# A nanobody meets the edge of a chemokine

How does a binder grip a surface where greasy side chains lie among charged ones? It has to cover the nonpolar atoms while leaving each nearby charge and backbone polar group either a partner or access to water. That is the problem posed by our site on C-X-C motif chemokine 3-like, a protein from cartilaginous fish.

The target sequence: MNCKLQIATLLALILVCAHFPEASAVPRCLCLNFIERVPKKFVKDFLIIPKSSHCTKTQIILTISKGSRVMEACLNSELDQGMELITCWNRINHDIGRKEECIRPRRTRTPK

The starting binder, a nanobody of 125 residues: EVQLVESGGGLVQPGGSLRLSCAASRFHLLIHNMYWVRQAPGKGLEWVSEIDPEDDEAKYPDSVKGRFTISRDNAKNTLYLQMNSLRPEDTAVYYCAASRGYNKGPPPLPAIGYRGQGTLVTVSS

Modelled complex:
């Protein structure tokens, strides 16, 4: 009830804040809704976030550009397009410099 | 939650015109196959327009071809149906609809993933 108690309470609050391991670091799932497929020619970039204890699904966040619009969409990681993208990303050993190989995979059927 | 909201229906005389709008929220209509479908009294659903997100090609059945035009405004995330030279047989509830993602090929009869509540168009003298 006195100044000593209030000082101790303030020090406890300061220590908790100082030792708070970044409440903003508590992970949350970024993807709430998923699209099943997008036209590949509009995909500009992707980000793949692996599963964690807080997010039980792999998250695929696409950057999509069509005309002057740029938007983000979460691609379902458990359907064909998402699984192909994850497979490609793993094949290139997560090399950021090779992302284009996964965004615009080459057609292999008709080269002469 | 995805929402599609139609508007612009009403009563119009034969030969008249109406423009339907479909506002989309939490939904990027640019990357989905989008449709207008209608249901006349006592009948099943009929597709009256489709727009393909990859090439923006529009498709129409013969019953409306040349009279109806589908379009979209990317900045407003809004789909439109311009209906001209309206006939009494165009009387129906009109729905904006979307697939759950991009599909290549002819439109199947729907596994429509999303559909609005509809707007009534009455063409009558």
């Amino acid at each position: 009830m006195n100044c000593k108690l209030q000082i101790a309470t303030l020090l406890a609050l300061i220590l908790v804040c100082a030792h708070f391991p970044e409440a903003s670091a508590v992970p949350r799932c970024l993807c709430l809704n998923f699209i099943e497929r997008v036209p590949k020619k509009f995909v500009k970039d992707f980000l793949i976030i692996p599963k964690s204890s807080h997010c039980t699904k792999t998250q695929i966040i696409l950057t999509i550009s069509k005309g002057s619009r740029v938007m983000e969409a979460c691609l379902n990681s458990e359907l064909d397009q998402g699984m192909e993208l994850i497979t490609c990303w793993n094949r290139i050993n997560h090399d950021i410099g090779r992302k284009e190989e996964c965004i615009r995979p080459r057609r292999t059927r008709t080269p002469k | 939650e995805v929402q599609l909201v139609e508007s612009g229906g009403g009563l119009v005389q034969p030969g008249g015109s109406l423009r339907l709008s479909c506002a989309a929220s939490r939904f990027h209509l640019l990357i989905h196959n989008m449709y207008w479908v209608r249901q006349a009294p006592g009948k099943g659903l009929e597709w009256v327009s489709e727009i393909d997100p990859e090439d923006d090609e529009a498709k129409y059945p013969d019953s409306v071809k040349g009279r109806f035009t589908i379009s979209r405004d990317n900045a407003k995330n809004t789909l439109y149906l311009q209906m001209n030279s309206l006939r009494p047989e165009d009387t129906a509830v009109y729905y904006c609809a979307a697939s759950r993602g991009y599909n290549k090929g002819p439109p199947p009869l729907p596994a429509i993933g999303y559909r609005g509540q509809g707007t009534l168009v009455t063409v009558s003298s």

Numbering runs sequentially along each chain, without any antibody scheme. The target's site comprises a loop from N33 to P39, the helical residues K41 and F42, and the strand residues I64, K66, R69, M71, E72 and A73. The nanobody approaches with its three binding loops, CDR1, CDR2 and CDR3.

Every structure here, and the effect of every mutation, comes from computational prediction rather than measurement. Each mutant is made from the best design so far, the working design, and compared with it.

## Contacts across the three loops

Q: Would the binder bind better or worse after R100L, in CDR3?

A: Worse, the prediction says. The binder's R100 rests against target E36, and with leucine there the complex has no reliable predicted arrangement. A long, positive side chain plausibly suits this acidic neighbor better than a branched hydrocarbon does. We keep arginine.

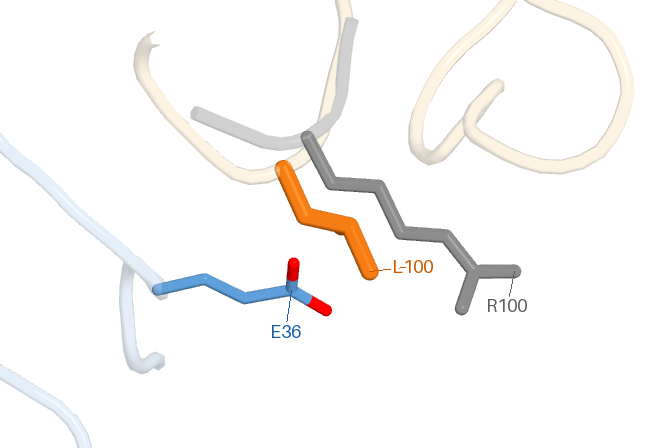
R100L beside target E36, with the old side chain in gray, the new one in orange and target residues in blue. Here and below, any dashes link polar atoms that lie close in one sampled model; the discussion ignores those that don't recur across predictions.

Q: Would P53H, in CDR2, make the nanobody bind less well?

A: Yes, it is expected to bind less well. The binder's P53 hydrogen-bonds through its backbone to target K66. The mutant's placement is uncertain, so we can only infer that proline's compact, rigid ring presents that backbone better. Proline stays.

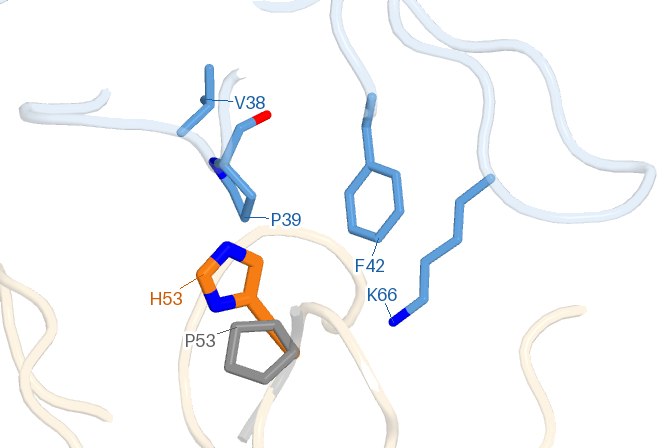
P53H, overlaid on the earlier design's pose, with target V38, P39, F42 and K66.

Q: What does L30H, in CDR1, do to binding?

A: It impairs predicted binding. The binder's L30 lies against target K66, R69 and M71 and makes a backbone hydrogen bond to K66, while the mutant has no dependable fit. Lysine and arginine have long hydrocarbon stems, which a polar, mostly uncharged ring may cover less well. We keep leucine.

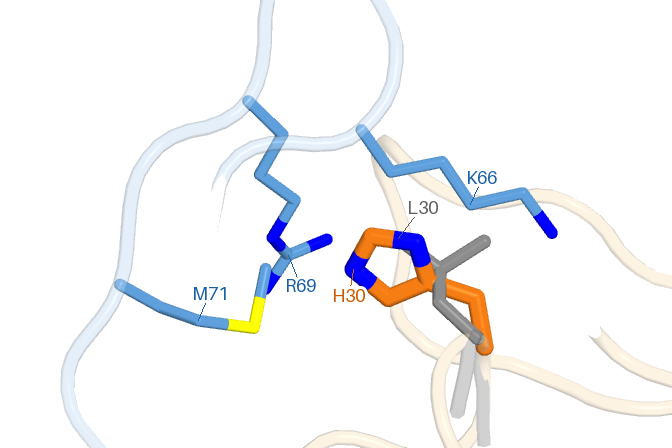
L30H with target K66, R69 and M71.

Q: What consequence does I31Y, next door, have for binding?

A: Modelled binding becomes weaker. The binder's I31 meets the nonpolar target residues I35 and I64, and with tyrosine the nanobody cannot be placed with confidence. A broad ring tipped with a hydroxyl is probably too bulky or too polar here. The starting sequence remains our working design.

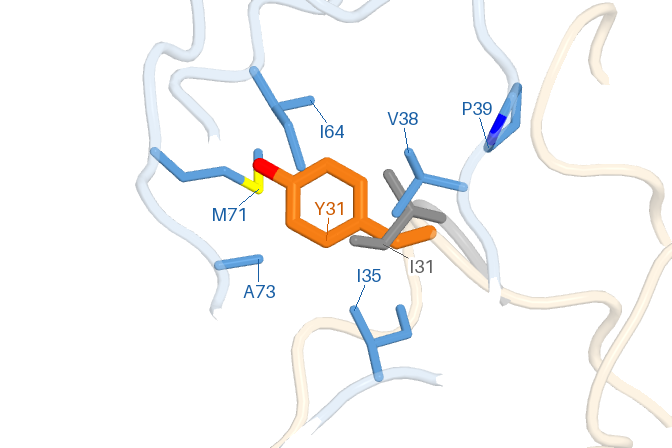
I31Y, overlaid on the earlier design's pose, with target I35, V38, P39, I64, M71 and A73.

Q: Is the N103V mutant, altered in CDR3, a stronger or weaker binder?

A: Stronger, by prediction. The binder's N103 has no consistent target contact, and valine only grazes target R37. So faint a contact hardly explains the gain, though a branched side chain might help shape the loop. N103V enters the working design.

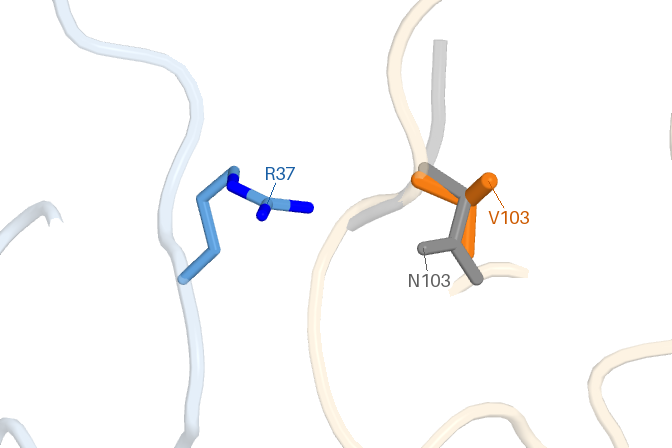
N103V near target R37.

## Around the target's K66 and R69

Q: Would the binder do better or worse with L30E in CDR1?

A: Better, according to the calculation. Glutamate preserves leucine's backbone hydrogen bond to target K66 and its contacts with R69 and M71. It also leans on K66 and adds a salt bridge to R69, although the binder's framework residue N74 loses a backbone hydrogen bond to that arginine. The likely advantage is that glutamate's stem still packs while its tip pairs with a positive charge. We carry L30E forward.

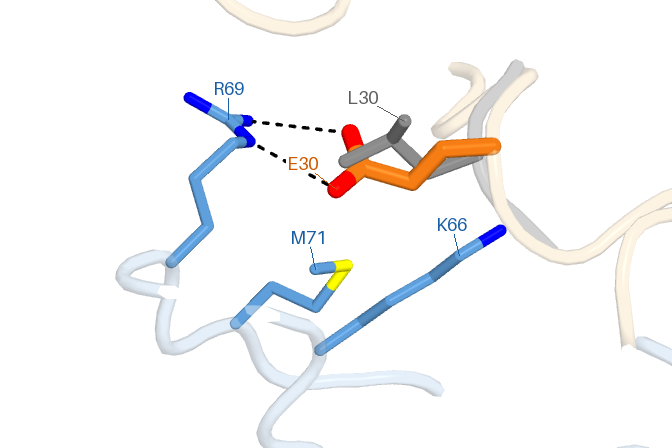
L30E with target K66, R69 and M71.

Q: Would a mutant with E30K in CDR1 and D56E in CDR2 bind less well than the working design?

A: Yes, far less well in the prediction. The binder's E30 and D56 form salt bridges with target R69 and K66 respectively, and the double mutant yields no trustworthy complex. Lysine brings a positive charge toward a positive patch, while glutamate lengthens the acid at 56 by one carbon. Either could hurt, and we cannot divide the blame. Neither is kept.

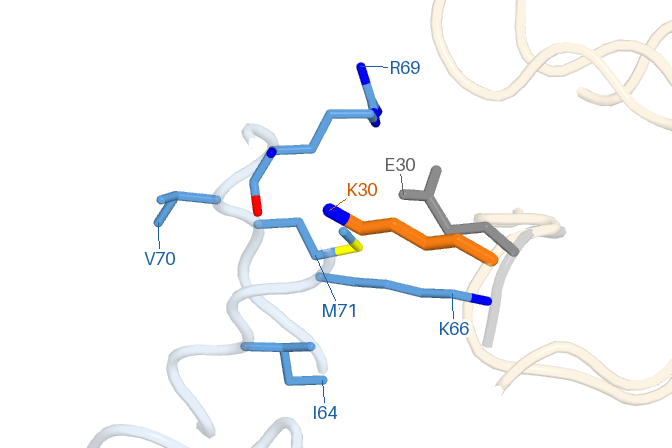
E30K, overlaid on the earlier design's pose, with target I64, K66, R69, V70 and M71.

Q: How does P53Q, in CDR2, affect binding?

A: It severely impairs computed binding. Glutamine could in principle make proline's backbone hydrogen bond to target K66, yet this mutant finds no convincing position. As with histidine, the loop may miss proline's constraint or lack room for a longer side chain. We retain P53.

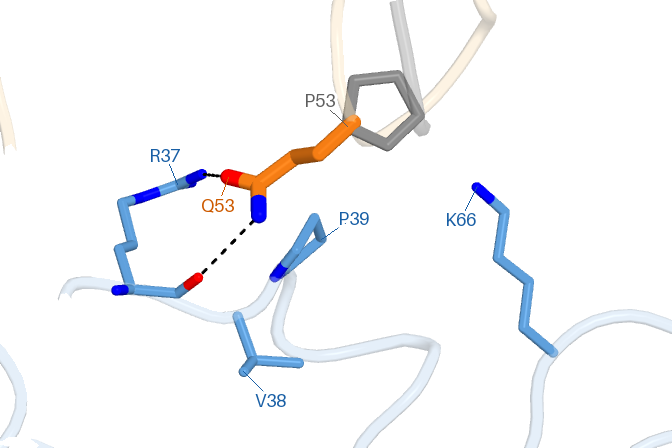
P53Q with target R37, V38, P39 and K66.

## The nonpolar patch and the loops around it

Q: What follows for binding when I31L in CDR1 is combined with P108S in CDR3?

A: Predicted binding becomes much stronger. Leucine contacts target I35, I64 and M71, just as isoleucine does in the working design, and neither residue at binder position 108 steadily touches the target. The binder's H28 even loses a hydrogen bond to the backbone of target E72. These contacts do not explain the gain, which could reflect leucine's shape, a change in CDR3 or both. Both mutations go forward.

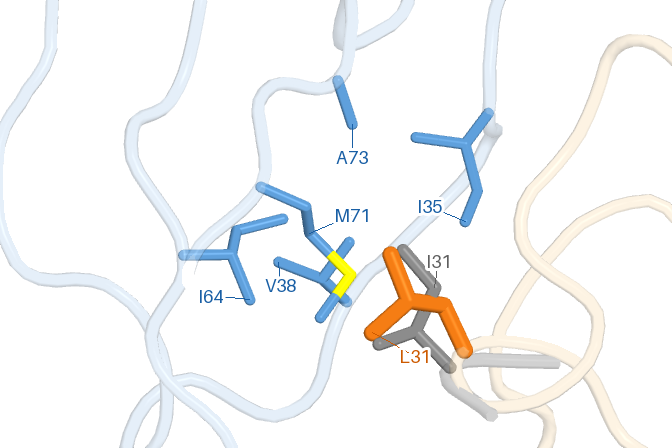
I31L with target I35, V38, I64, M71 and A73.

Q: Is the L31V mutant a stronger or weaker binder than this working design?

A: Weaker, as modelled. Where leucine sits against target I35, I64 and M71, valine only brushes them, along with R37 and P39. It seems too short to fill the space. The binder's H28 regains its bond to target E72 and its E30 gains contact with target K66, but these do not compensate. Leucine stays.

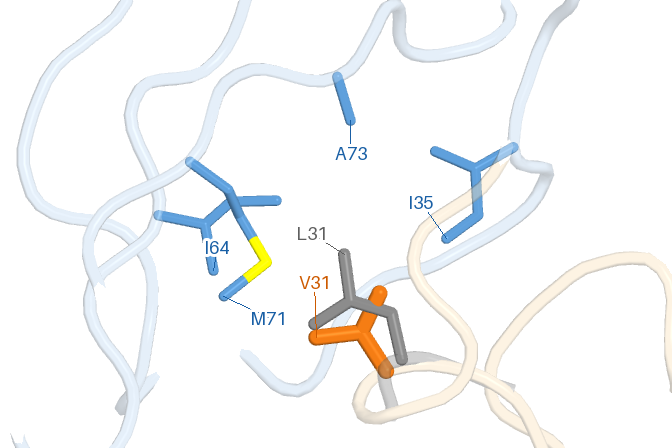
L31V with target I35, I64, M71 and A73.

Q: Would binding be better or worse after H28S, also in CDR1?

A: Worse, we predict. The binder's histidine lies against target M71, which serine scarcely reaches. The ring probably covers nonpolar surface that a small hydroxyl side chain leaves exposed, and we keep H28.

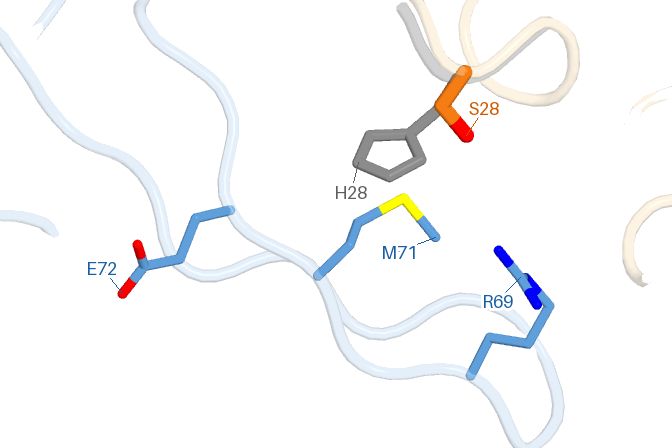
H28S with target R69, M71 and E72.

Q: Would L29I in CDR1, together with K104P in CDR3, make the nanobody bind less well?

A: No, it is predicted to bind better. Neither position holds a steady target contact before or after. Elsewhere, the binder's H28 recovers its hydrogen bond to the backbone of target E72, and the binder's E54 gains a salt bridge to target K41. This suggests an indirect effect on loop shape, which we cannot assign to either mutation alone. Both join the working design.

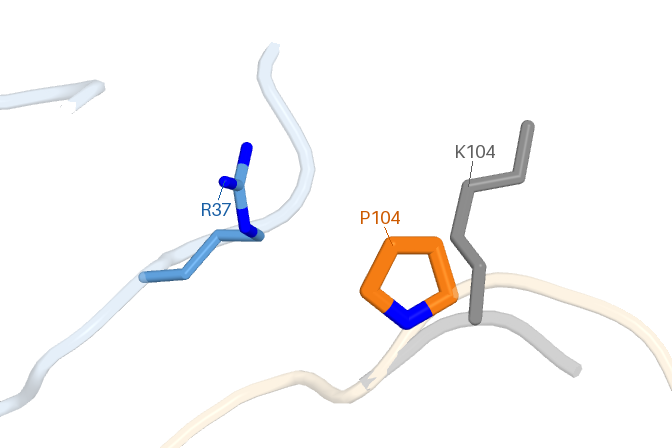
K104P with target R37.

## CDR2 and the target's helical residues

Q: What does P53L do to binding?

A: It greatly impairs modelled binding. Leucine keeps the backbone hydrogen bond to target K66 and adds contacts with P39 and F42, while the binder's V2 reaches target N33. But the binder's H28 loses its bond to target E72, its L31 loses contact with target I35, and its E54 loses a backbone hydrogen bond to target K41. Making room for leucine appears to shift the wider interface. Proline stays.

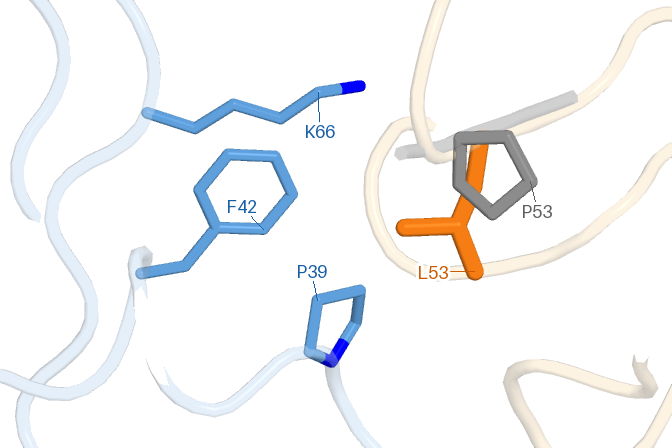
P53L with target P39, F42 and K66.

Q: What consequence does E54Y, one residue along, have?

A: Essentially none; predicted binding is about the same. Tyrosine gives up the salt bridge to target K41 but keeps the contacts with P39 and K41 and the backbone hydrogen bond to K41. Perhaps the charge pair contributes little, or the ring makes up for it. The working design retains E54.

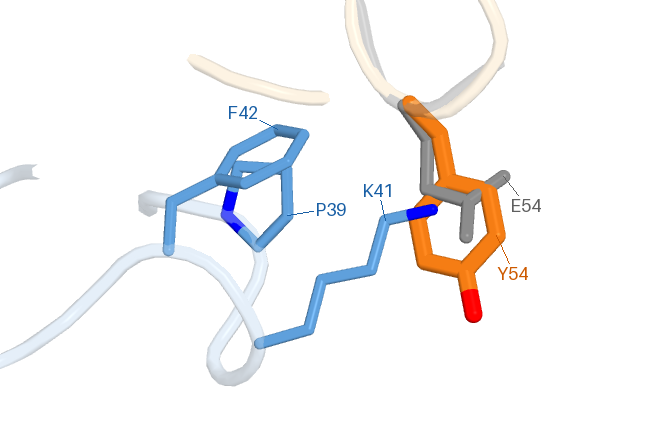
E54Y with target P39, K41 and F42.

## Along the target's loop and strands

Q: Is a mutant with D56E in CDR2 and G101Q in CDR3 a stronger or weaker binder?

A: Far weaker, by calculation. The binder's D56 pairs with target K66, and its G101 skims target I35, E36 and R37. The mutant's arrangement is too uncertain to read. Glutamine may crowd the target's loop, or the longer acid may misplace its charge. D56E appears in both unfavorable pairs we have seen, but neither isolates it. We keep neither mutation.

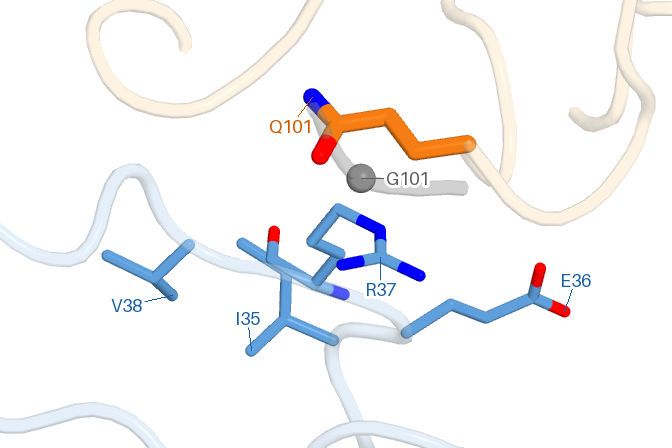
G101Q, overlaid on the earlier design's pose, with target I35, E36, R37 and V38.

Q: Would the binder bind better or worse with G101D alone?

A: Much worse, the prediction indicates. Glycine's light touch on the target's loop gives way to a complex with no settled geometry. Glycine needs little room and allows unusual backbone angles, and either property may matter here. Aspartate might also be repelled by target E36. G101 stays.

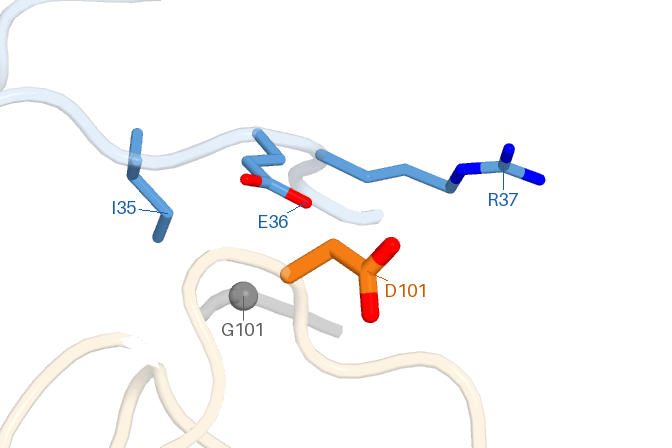
G101D with target I35, E36 and R37.

Q: Would the neighboring CDR3 mutation, Y102I, make the nanobody bind less well?

A: Yes, it is expected to bind far less well. The binder's Y102 forms a backbone-to-backbone hydrogen bond with target R37 and lies across R37, V38 and P39. With isoleucine, no reliable binding arrangement emerges. A short, branched side chain probably cannot replace the broad face of the ring, so we keep tyrosine.

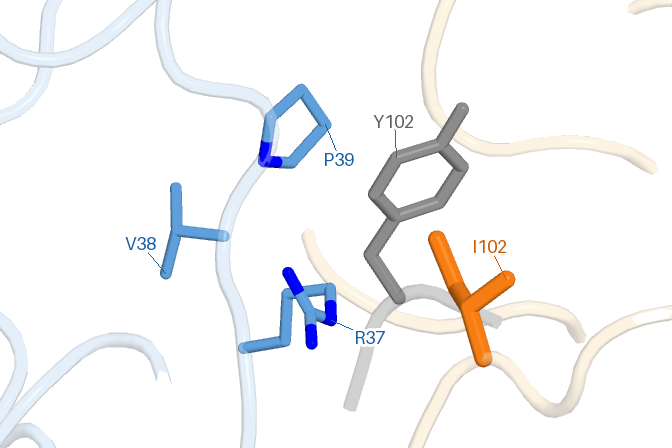
Y102I with target R37, V38 and P39.

Q: Back in CDR1, what does E30W do to binding?

A: It sharply impairs predicted binding. Tryptophan spreads over target F42, I64, K66, R69 and M71, but lacks glutamate's salt bridge to R69 and backbone hydrogen bond to K66. The binder's H28 also loses its bond to target E72, and its E54 loses both polar links to target K41. The bulky ring seems to gain contact by displacing its neighbors. E30 stays.

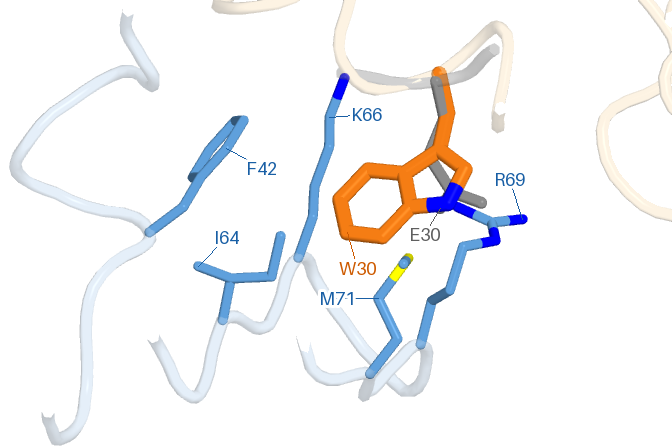
E30W with target F42, I64, K66, R69 and M71.

## The whole interface

The best design overall carries L29I, L30E, I31L, N103V, K104P and P108S. Its interface is modelled with confidence, and it is predicted to bind far better than the start.

Its sequence: EVQLVESGGGLVQPGGSLRLSCAASRFHIELHNMYWVRQAPGKGLEWVSEIDPEDDEAKYPDSVKGRFTISRDNAKNTLYLQMNSLRPEDTAVYYCAASRGYVPGPPSLPAIGYRGQGTLVTVSS

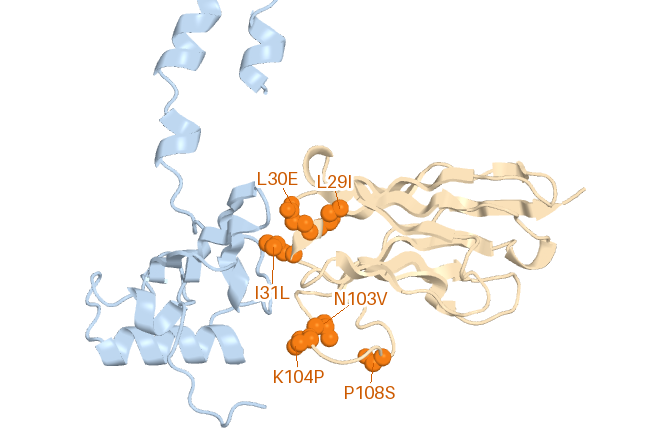
The whole final complex, with the target in pale blue, the binder in pale orange and side chains that differ from the start as orange spheres.

What, then, does this target want from a binder? Against its nonpolar I35, I64 and M71, the predictions favor a medium-sized aliphatic side chain at binder position 31, where leucine outperforms valine and isoleucine outperforms tyrosine. The binder's H28 and H32 flank it, on target M71 and I35 respectively, and at 28 the ring is preferred to serine.

At the target's positive R69 and K66, the favored design offers the acids E30 and D56, with the more direct evidence for E30. Proline is preferred at binder position 53 over every replacement tried. Position 54 accepts glutamate or tyrosine, both of which keep the backbone bond to target K41.

Along the target's loop, the predictions favor a long basic side chain, a glycine and an aromatic ring at binder positions 100 to 102, with R100 and Y102 bonding backbone to backbone with target E36 and R37. Residues that make little or no contact can matter too, perhaps by shaping the loops.

The predictions argue against adding bulk at binder positions 30 and 53, putting a side chain at 101, and removing the rings at 28 and 102. Touching more of this target is a poor trade, in these models, when it costs the hydrogen bonds already in place.